Student: What is the target, and where does the binder sit?

Tutor: It is an AcrR family transcriptional regulator from Micrococcales. The binder, a nanobody, is modelled against a mostly helical surface that mixes hydrophobic, polar and charged side chains. All structures and binding effects here come from prediction rather than measurement.

Student: The target sequence is: MSSAREKILDAYEESLTTVGVAATTLDAVARIAGVSKGGLIYHFPSKEALADALIARFAGMARASADQLQGDAATTVRHFIEMSSSVGDELDTAWLAVMNLSRNGNQSATRAILELERSWHDAILESTGSPLVAHMTKLVGDGLYHSTSFVTESRESLPEAAKLLPSEEEREAIIRTLLDLLED

The starting nanobody is: QVQLVESGGRLVQTGGSLRLSCAASGDHSSLGVFGWFRQAPGKEREFVAAIIWDDGMTYYADSVAGRFTISRDNAKNTVALQMNSLKPEDTAIYYCAAKLNPRLVNEFGYWGQGTQVTVSS

Predicted complex (target, then binder):
């Protein structure tokens, strides 16, 4: 059972990812969270305080994600590519909410996103020992995430868009290619 | 291409009521959220109301809560804004807006041309 504070953060996150920043009001967040507006304001006295708390929660999740990119080069590269090939988990949802804040001018949100990007890059660099492979793995993963997100958005209206994603065999070939650069 | 066309803006007296309508045409079947925004002279555009198409969940700015009601009509592909107890402060150009519910771009990206609402003393 999550606390009232966590229910409010979950509601805020949901609202940011469904209706966007402009439509996300404190009244709407309280309603989604199942708390009074007074109860919301007790925990978060302003929209800025609410945003700061969401960003801090995201930053914790981001650190945990980067910590999971430990091991040898093959394990790390595979894990990042596999993680980047799907959408909809808790980190992805948190990232989308914080990205919406960032695109609307929140500088703390922007810094948190960039710190996650740096942490992923640094984790891959540490495991591979190769600046080239770290950059390439990161960029390939980013491209896979972008394409997966776009195809997922379009599935109902453009089901053929799924052909834009690599097959499982093609994804394995991508991983192998990235790792082969280490032997050269 | 999606088009949004507003109608119903006019001059009304303080305390009056007005209903705005927004018709969607083109390839709009994937639009997940519809909203109304307004811009008064010399001010920035501000959020008024939104509705999630699939479940009908509504969102309102504090300044209009209890006075304005957003609604949808699936059969007509329209969104309406019922405005009651109008005040001179409600004078603005009202814009219909819509967004996909995309993971990477979660902003209102489709906009109508606007309809003028003027509330006289």
């Amino acid at each position: 059972m999550s606390s009232a504070r966590e229910k409010i953060l979950d509601a805020y996150e949901e609202s940011l990812t469904t209706v966007g920043v402009a439509a996300t009001t404190l009244d709407a967040v309280a309603r989604i969270a199942g708390v009074s507006k007074g109860g919301l304001i007790y925990h978060f006295p302003s929209k800025e305080a609410l945003a700061d708390a969401l960003i801090a929660r995201f930053a914790g999740m981001a650190r945990a994600s980067a910590d999971q990119l430990q091991g040898d080069a093959a394990t790390t590269v595979r894990h990042f590519i596999e993680m980047s090939s799907s959408v909809g988990d808790e980190l992805d949802t948190a990232w989308l909410a914080v990205m919406n804040l960032s695109r609307n001018g929140n500088q703390s949100a922007t810094r948190a996103i960039l710190e996650l990007e740096r942490s992923w890059h640094d984790a891959i660099l540490e495991s591979t020992g190769s600046p080239l492979v770290a950059h390439m793995t990161k960029l390939v993963g980013d491209g896979l995430y972008h394409s997966t997100s776009f195809v997922t958005e379009s599935r109902e209206s453009l089901p053929e868009a799924a052909k834009l994603l690599p097959s499982e065999e093609e994804r394995e070939a991508i991983i192998r290619t990235l790792l082969d650069l280490l032997e050269d | 291409q999606v088009q949004l066309v507003e109608s119903g803006g006019r001059l009304v007296q303080t305390g009056g009521s007005l209903r705005l309508s927004c018709a969607a045409s083109g390839d709009h079947s994937s639009l997940g959220v519809f909203g109304w925004f307004r811009q008064a002279p010399g001010k920035e555009r501000e959020f008024v109301a939104a509705i999630i198409w699939d479940d009908g969940m509504t969102y309102y700015a504090d300044s209009v809560a209890g006075r304005f009601t957003i609604s949808r009509d699936n059969a007509k592909n329209t969104v309406a804004l019922q405005m009651n107890s109008l005040k001179p402060e409600d004078t603005a150009i009202y814009y219909c807006a819509a967004k996909l519910n995309p993971r990477l771009v979660n902003e209102f990206g489709y906009w109508g041309q606007g309809t003028q609402v003027t509330v006289s003393s």

Numbering is sequential along each chain, not by an antibody scheme. Each design modifies the template, the best design so far. What does M57R in CDR2 do?

Tutor: Predicted binding is essentially unchanged, so the template stays. M57 only grazes target R31, whereas arginine forms a salt bridge with target E14. Meanwhile, binder T58 loses its backbone hydrogen bond to R31, so gain and loss may cancel.

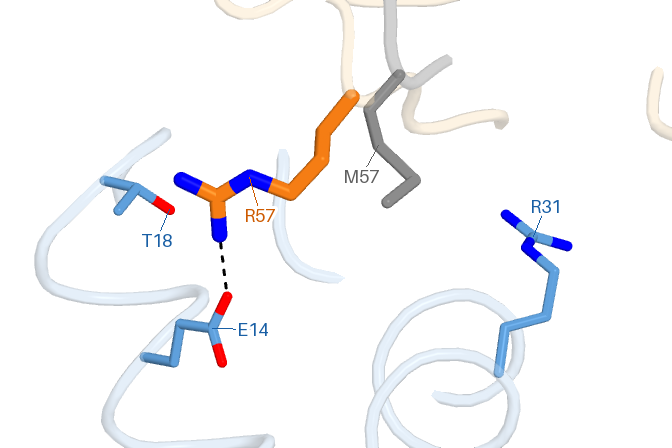
M57R near target E14, T18 and R31, with the old side chain gray, the new one orange and target residues blue. Throughout, dashed lines are the polar contacts of just the one model drawn; some don't hold up in repeat predictions, and the text doesn't count them.

Student: What about Y59F, also in CDR2?

Tutor: It makes little difference to predicted binding and is not kept. Both rings rest against target V19, A28 and I32, which suggests that the tyrosine hydroxyl adds little in this pose.

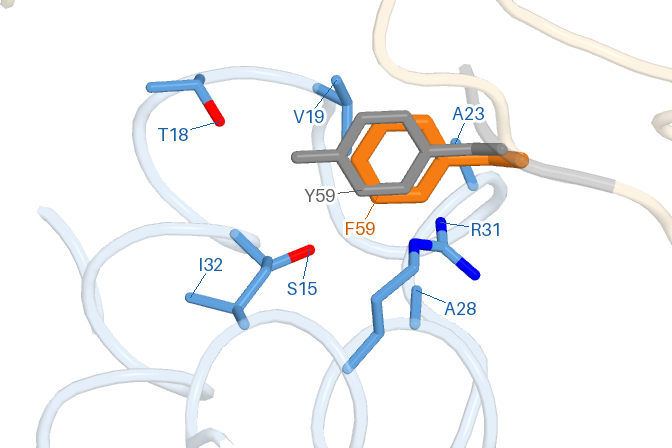
Y59F beside target V19, A28 and I32.

Student: And N106S in CDR3?

Tutor: Predicted binding is about the same, and N106 stays. Serine still touches target N100 but gives up asparagine's hydrogen bonds to the backbone of target L16 and T17. Those bonds may offer little net benefit, since polar groups can also bond to water.

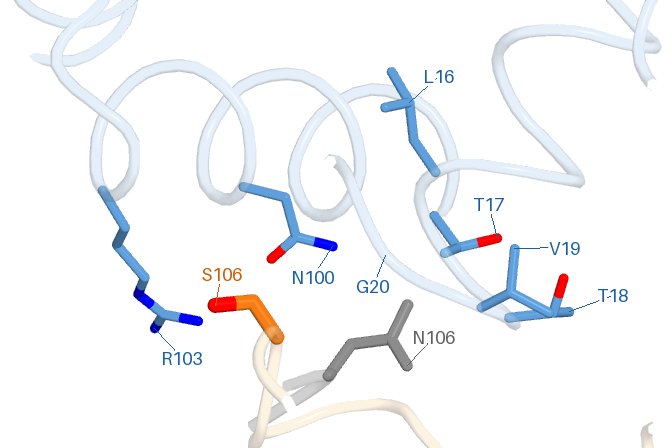
N106S with target L16, T17 and N100.

Student: How does I52R in CDR2 fare?

Tutor: It is predicted to bind more tightly and becomes the template. Isoleucine lies against target V19, while arginine reaches target E14 in a salt bridge, a plausible source of the gain. Other contacts shift too: binder Y60 and D62 gain hydrogen bonds to target R31 and T25, respectively, binder T58 loses its bond, and binder Y59 trades target A28 for T18.

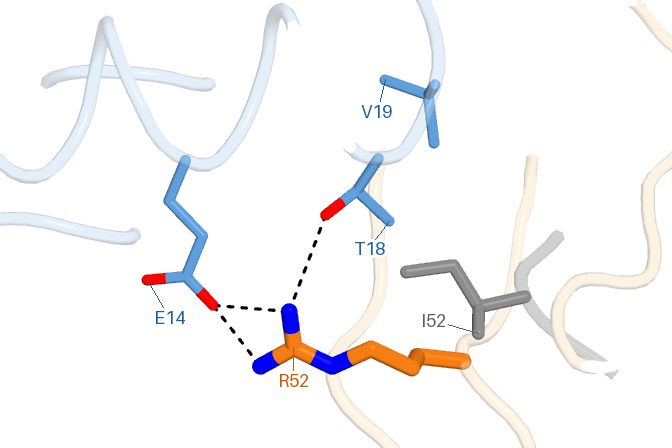
I52R among target E14, T18 and V19.

Student: What happens with R52N/V105Q, spanning CDR2 and CDR3?

Tutor: Predicted binding is reduced, and neither substitution is kept. In the template, R52 pairs with target E14, and V105 just brushes the target's R103 and E153. The variant cannot be placed reliably. Losing the salt bridge is a reasonable suspect, but the two effects cannot be separated.

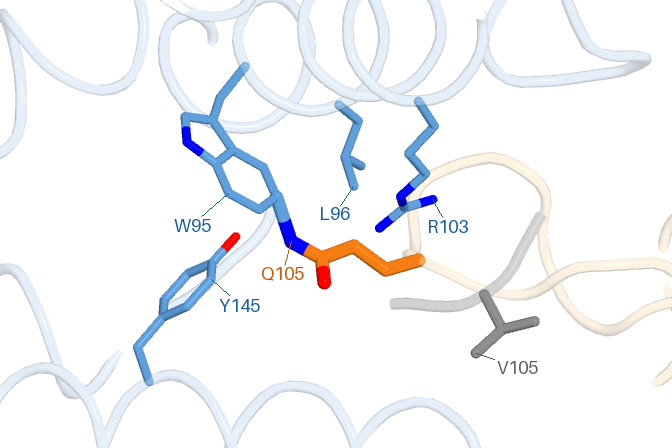
V105Q near the target's W95, L96, R103 and Y145.

Student: What does Y59H do?

Tutor: It is expected to hurt, so Y59 remains. Tyrosine sits against target S15, T18, V19 and I32, and the histidine variant has no dependable pose. Since phenylalanine is tolerated earlier, this patch probably prefers a larger, less polar ring than histidine's.

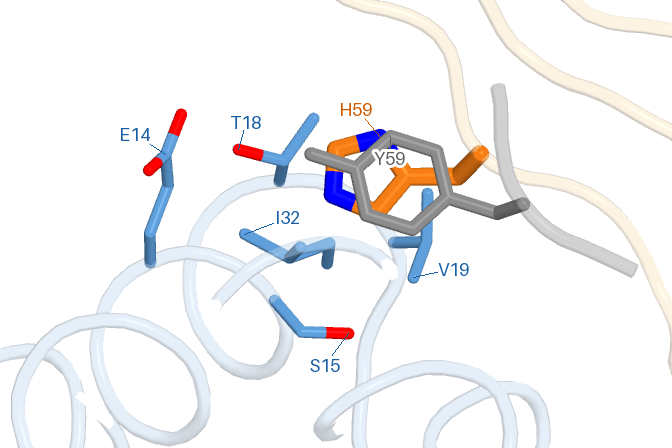
Y59H with target S15, T18, V19 and I32.

Student: And Y59D together with a CDR3 substitution, as Y59D/L104N?

Tutor: Predicted binding is greatly reduced, and the template stands. Besides the ring at 59, this removes a leucine that nestles against target H146 and S149. No trustworthy pose emerges. Small polar side chains may undo the packing at both places, though either substitution could dominate.

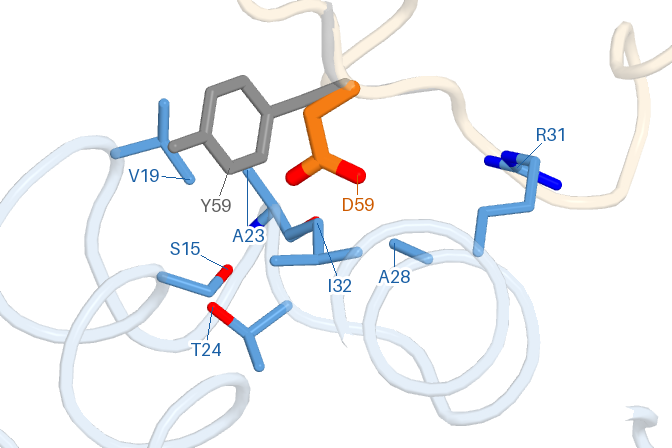
Y59D laid onto the earlier design's pose, near target V19, A28 and I32.

Student: What about L100R in CDR3?

Tutor: Predicted binding is improved, and R100 joins the template. Leucine has no consistent target contact, and arginine only skims target S154, while binder N106 loses its bond to the backbone of target L16. These contacts do not explain the gain.

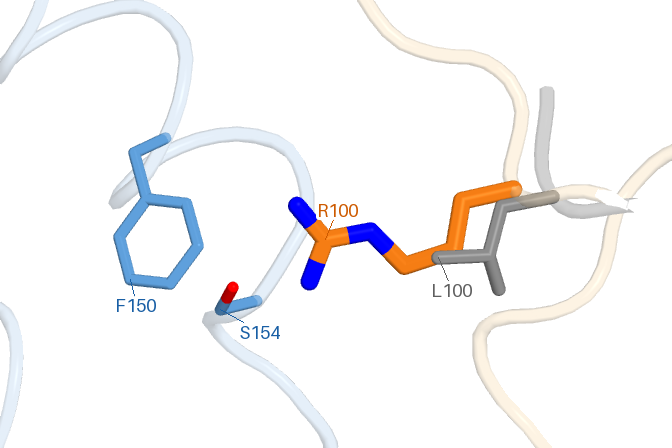
L100R beside target F150 and S154.

Student: How does R103L in the binder's CDR3 turn out?

Tutor: The modelled interface deteriorates, so it is not adopted. Leucine keeps arginine's contact with target S149 and backbone hydrogen bond to target E153, and adds packing against T152 and E153. Elsewhere some contacts form, but binder M57 leaves target I32, and binder D62 and A65 lose their hold on target R31. Those distant losses may outweigh the local gain.

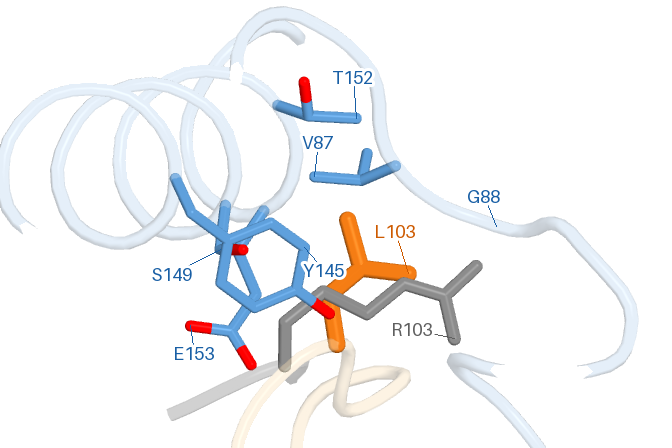
Binder R103L with target V87, S149, T152 and E153.

Student: And N101R, in the same loop?

Tutor: It is predicted to bind far more weakly, and N101 stays. Asparagine makes only glancing contact with target E153, and the variant has no reliable placement. The contacts give no clear cause; perhaps asparagine supports the loop's shape, or arginine is too bulky here.

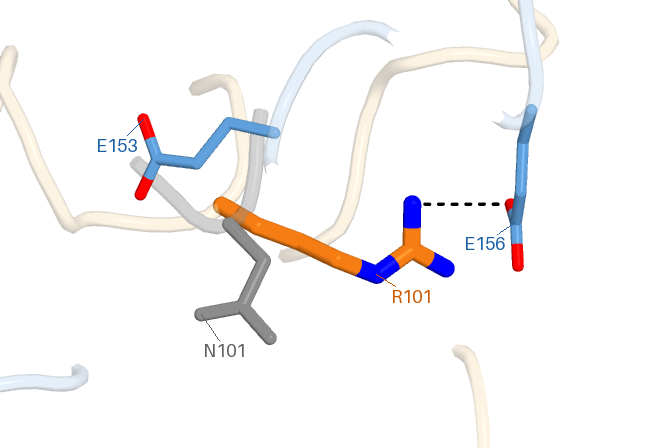
N101R near target E153 and E156.

Student: What if it comes with a CDR1 substitution, as H28T/N101R?

Tutor: Predicted binding is again sharply reduced, so both are dropped. H28 has no persistent target contact in the template, and the variant's pose is uncertain. N101R alone does similar damage, so this says little about H28T.

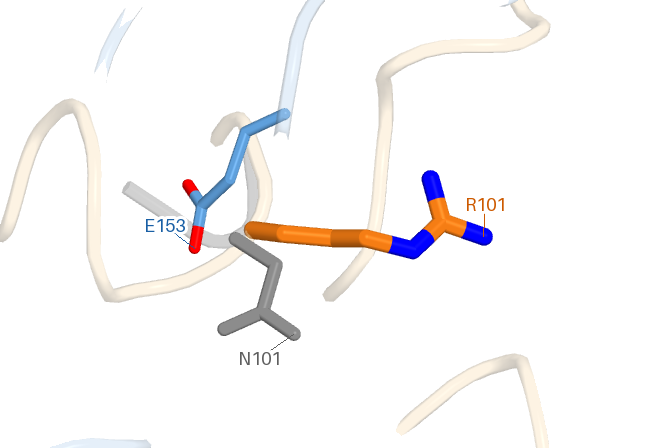
N101R from the paired design, beside target E153.

Student: What does M57R do on the current template?

Tutor: Here the modelled interface improves, and R57 is carried forward. Methionine leans on target I32; arginine hydrogen-bonds to that residue's backbone and lies along target E14, forming a salt bridge. Binder Y59 also gains a hydrogen bond and packing with E14, although binder L104 loses target F150. The template now contains R52 and R100, which may explain why a previously neutral substitution helps.

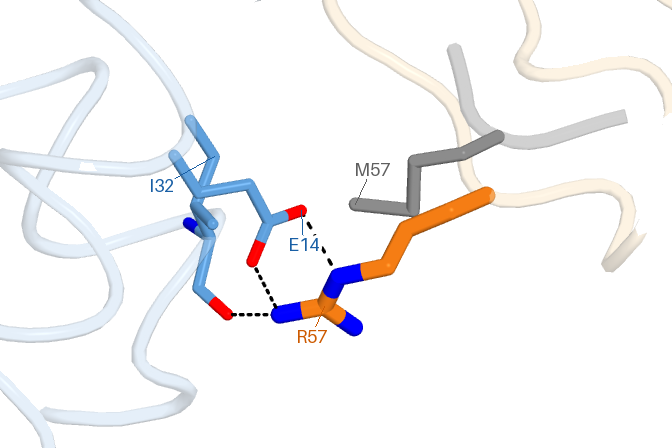
M57R with target E14 and I32.

Student: What about R52G?

Tutor: It is expected to hurt badly, so R52 is retained. In this template R52 only lightly touches target E14 and T18, which hardly explains so large a loss, and the variant cannot be placed with confidence. Glycine may loosen CDR2 as well as removing positive charge near E14.

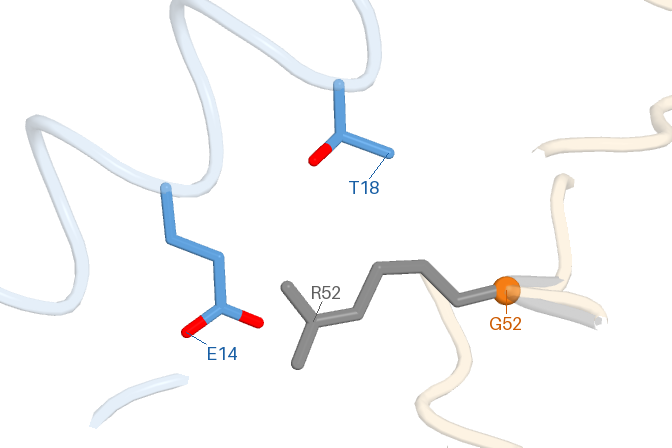
R52G laid onto the earlier design's pose, near target E14 and T18.

Student: How does D27L/R103L, in the binder's CDR1 and CDR3, fare?

Tutor: The pair is predicted to bind more tightly, and both enter the template. Position 27 gives up its contact with target S157. At 103, leucine loses arginine's salt bridge to target D92 and contact with Y145, keeps V87 and S149, and adds T152 and E153, including a backbone hydrogen bond to the latter. Removing binder D27's charge near an acidic stretch might help. But R103L alone hurts on an earlier template and D27L is never isolated, so neither can take the credit.

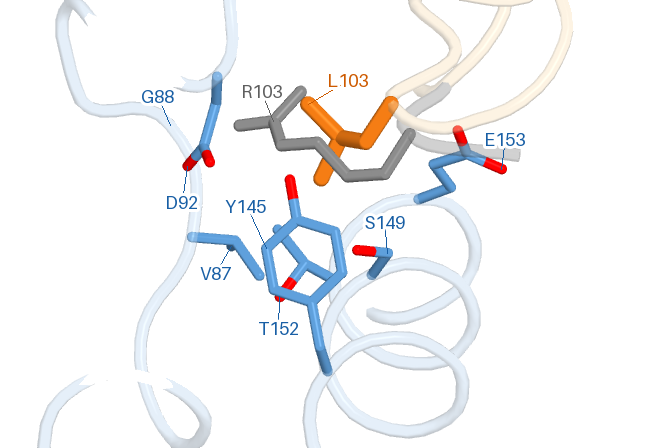
Binder R103L among target V87, D92, S149, T152 and E153.

Student: And Y59E/P102I, in CDR2 and CDR3?

Tutor: Predicted binding is much reduced, leaving the template as it is. Y59 hydrogen-bonds to target E14 and covers T18, V19 and I32, while P102 scarcely reaches target L96 and E153. The variant has no credible pose. Glutamate could repel E14 and suit the hydrophobic patch poorly, but replacing proline could also disturb CDR3.

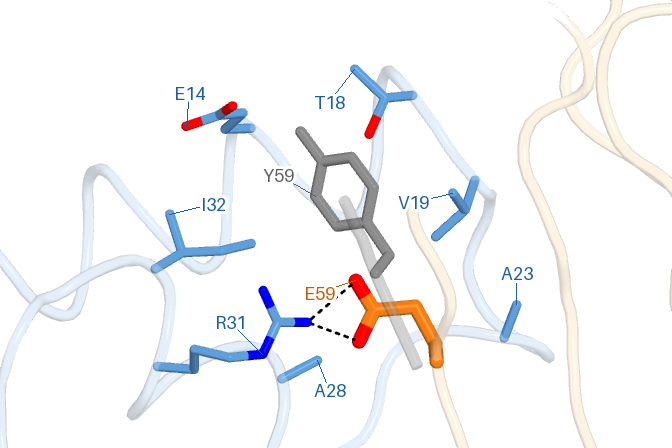
Y59E near target E14, T18, V19 and I32.

Student: What does R57H do?

Tutor: The modelled interface deteriorates severely, and R57 stays. Histidine hydrogen-bonds to target E14 but loses the salt bridge, the packing and the bond to target I32's backbone. Shorter and mostly neutral, it probably cannot span both partners. New contacts between binder N106 and target N100 evidently do not compensate.

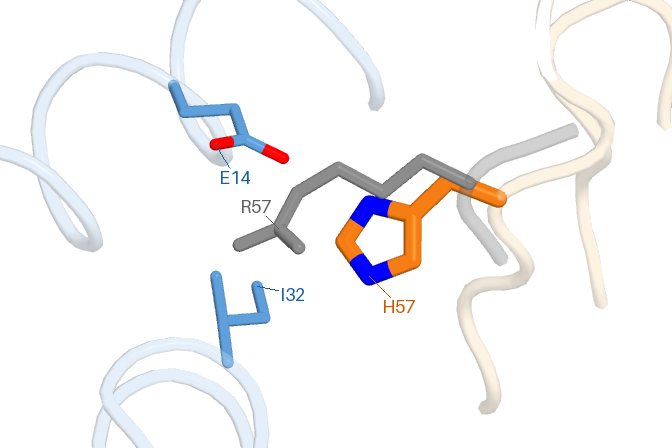
R57H beside target E14 and I32.

Student: Which design is best overall?

Tutor: D27L/I52R/M57R/L100R/R103L. Its predicted binding is greatly improved over the start, with moderate confidence in the modelled interface. Its sequence is: QVQLVESGGRLVQTGGSLRLSCAASGLHSSLGVFGWFRQAPGKEREFVAAIRWDDGRTYYADSVAGRFTISRDNAKNTVALQMNSLKPEDTAIYYCAAKRNPLLVNEFGYWGQGTQVTVSS

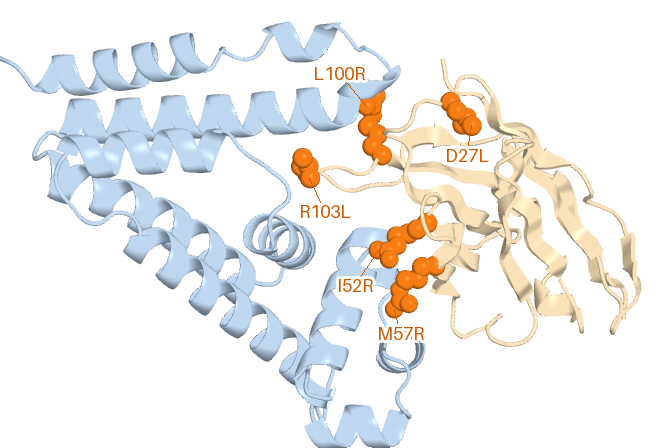
The whole final complex, with the target pale blue, the binder pale orange and side chains that differ from the start as orange spheres.

Student: So what does this target want from a binder?

Tutor: The predictions favor long, positive side chains at binder 52 and 57, where arginines pair with target E14. Beside them, they favor a large aromatic ring at 59 over target T18, V19 and I32.

In CDR3, the best model places L103 and L104 against the target helix bearing H146, S149 and E153, although leucine at 103 is favored only alongside D27L on the later template. Binder K99 and N106 bond to the target backbone around T17, with serine tolerated at 106 in the starting design. Framework residues contribute too: F47 against target V19 and A23, and Y60 and D62 at target R31. Arginine is favored at binder 100, for unclear reasons.

The predictions argue against glycine at 52, histidine at 57 or 59, and arginine at 101, so positive charge is not welcome everywhere. Acidic residues at 59 also look unfavorable, though that evidence comes only from paired substitutions.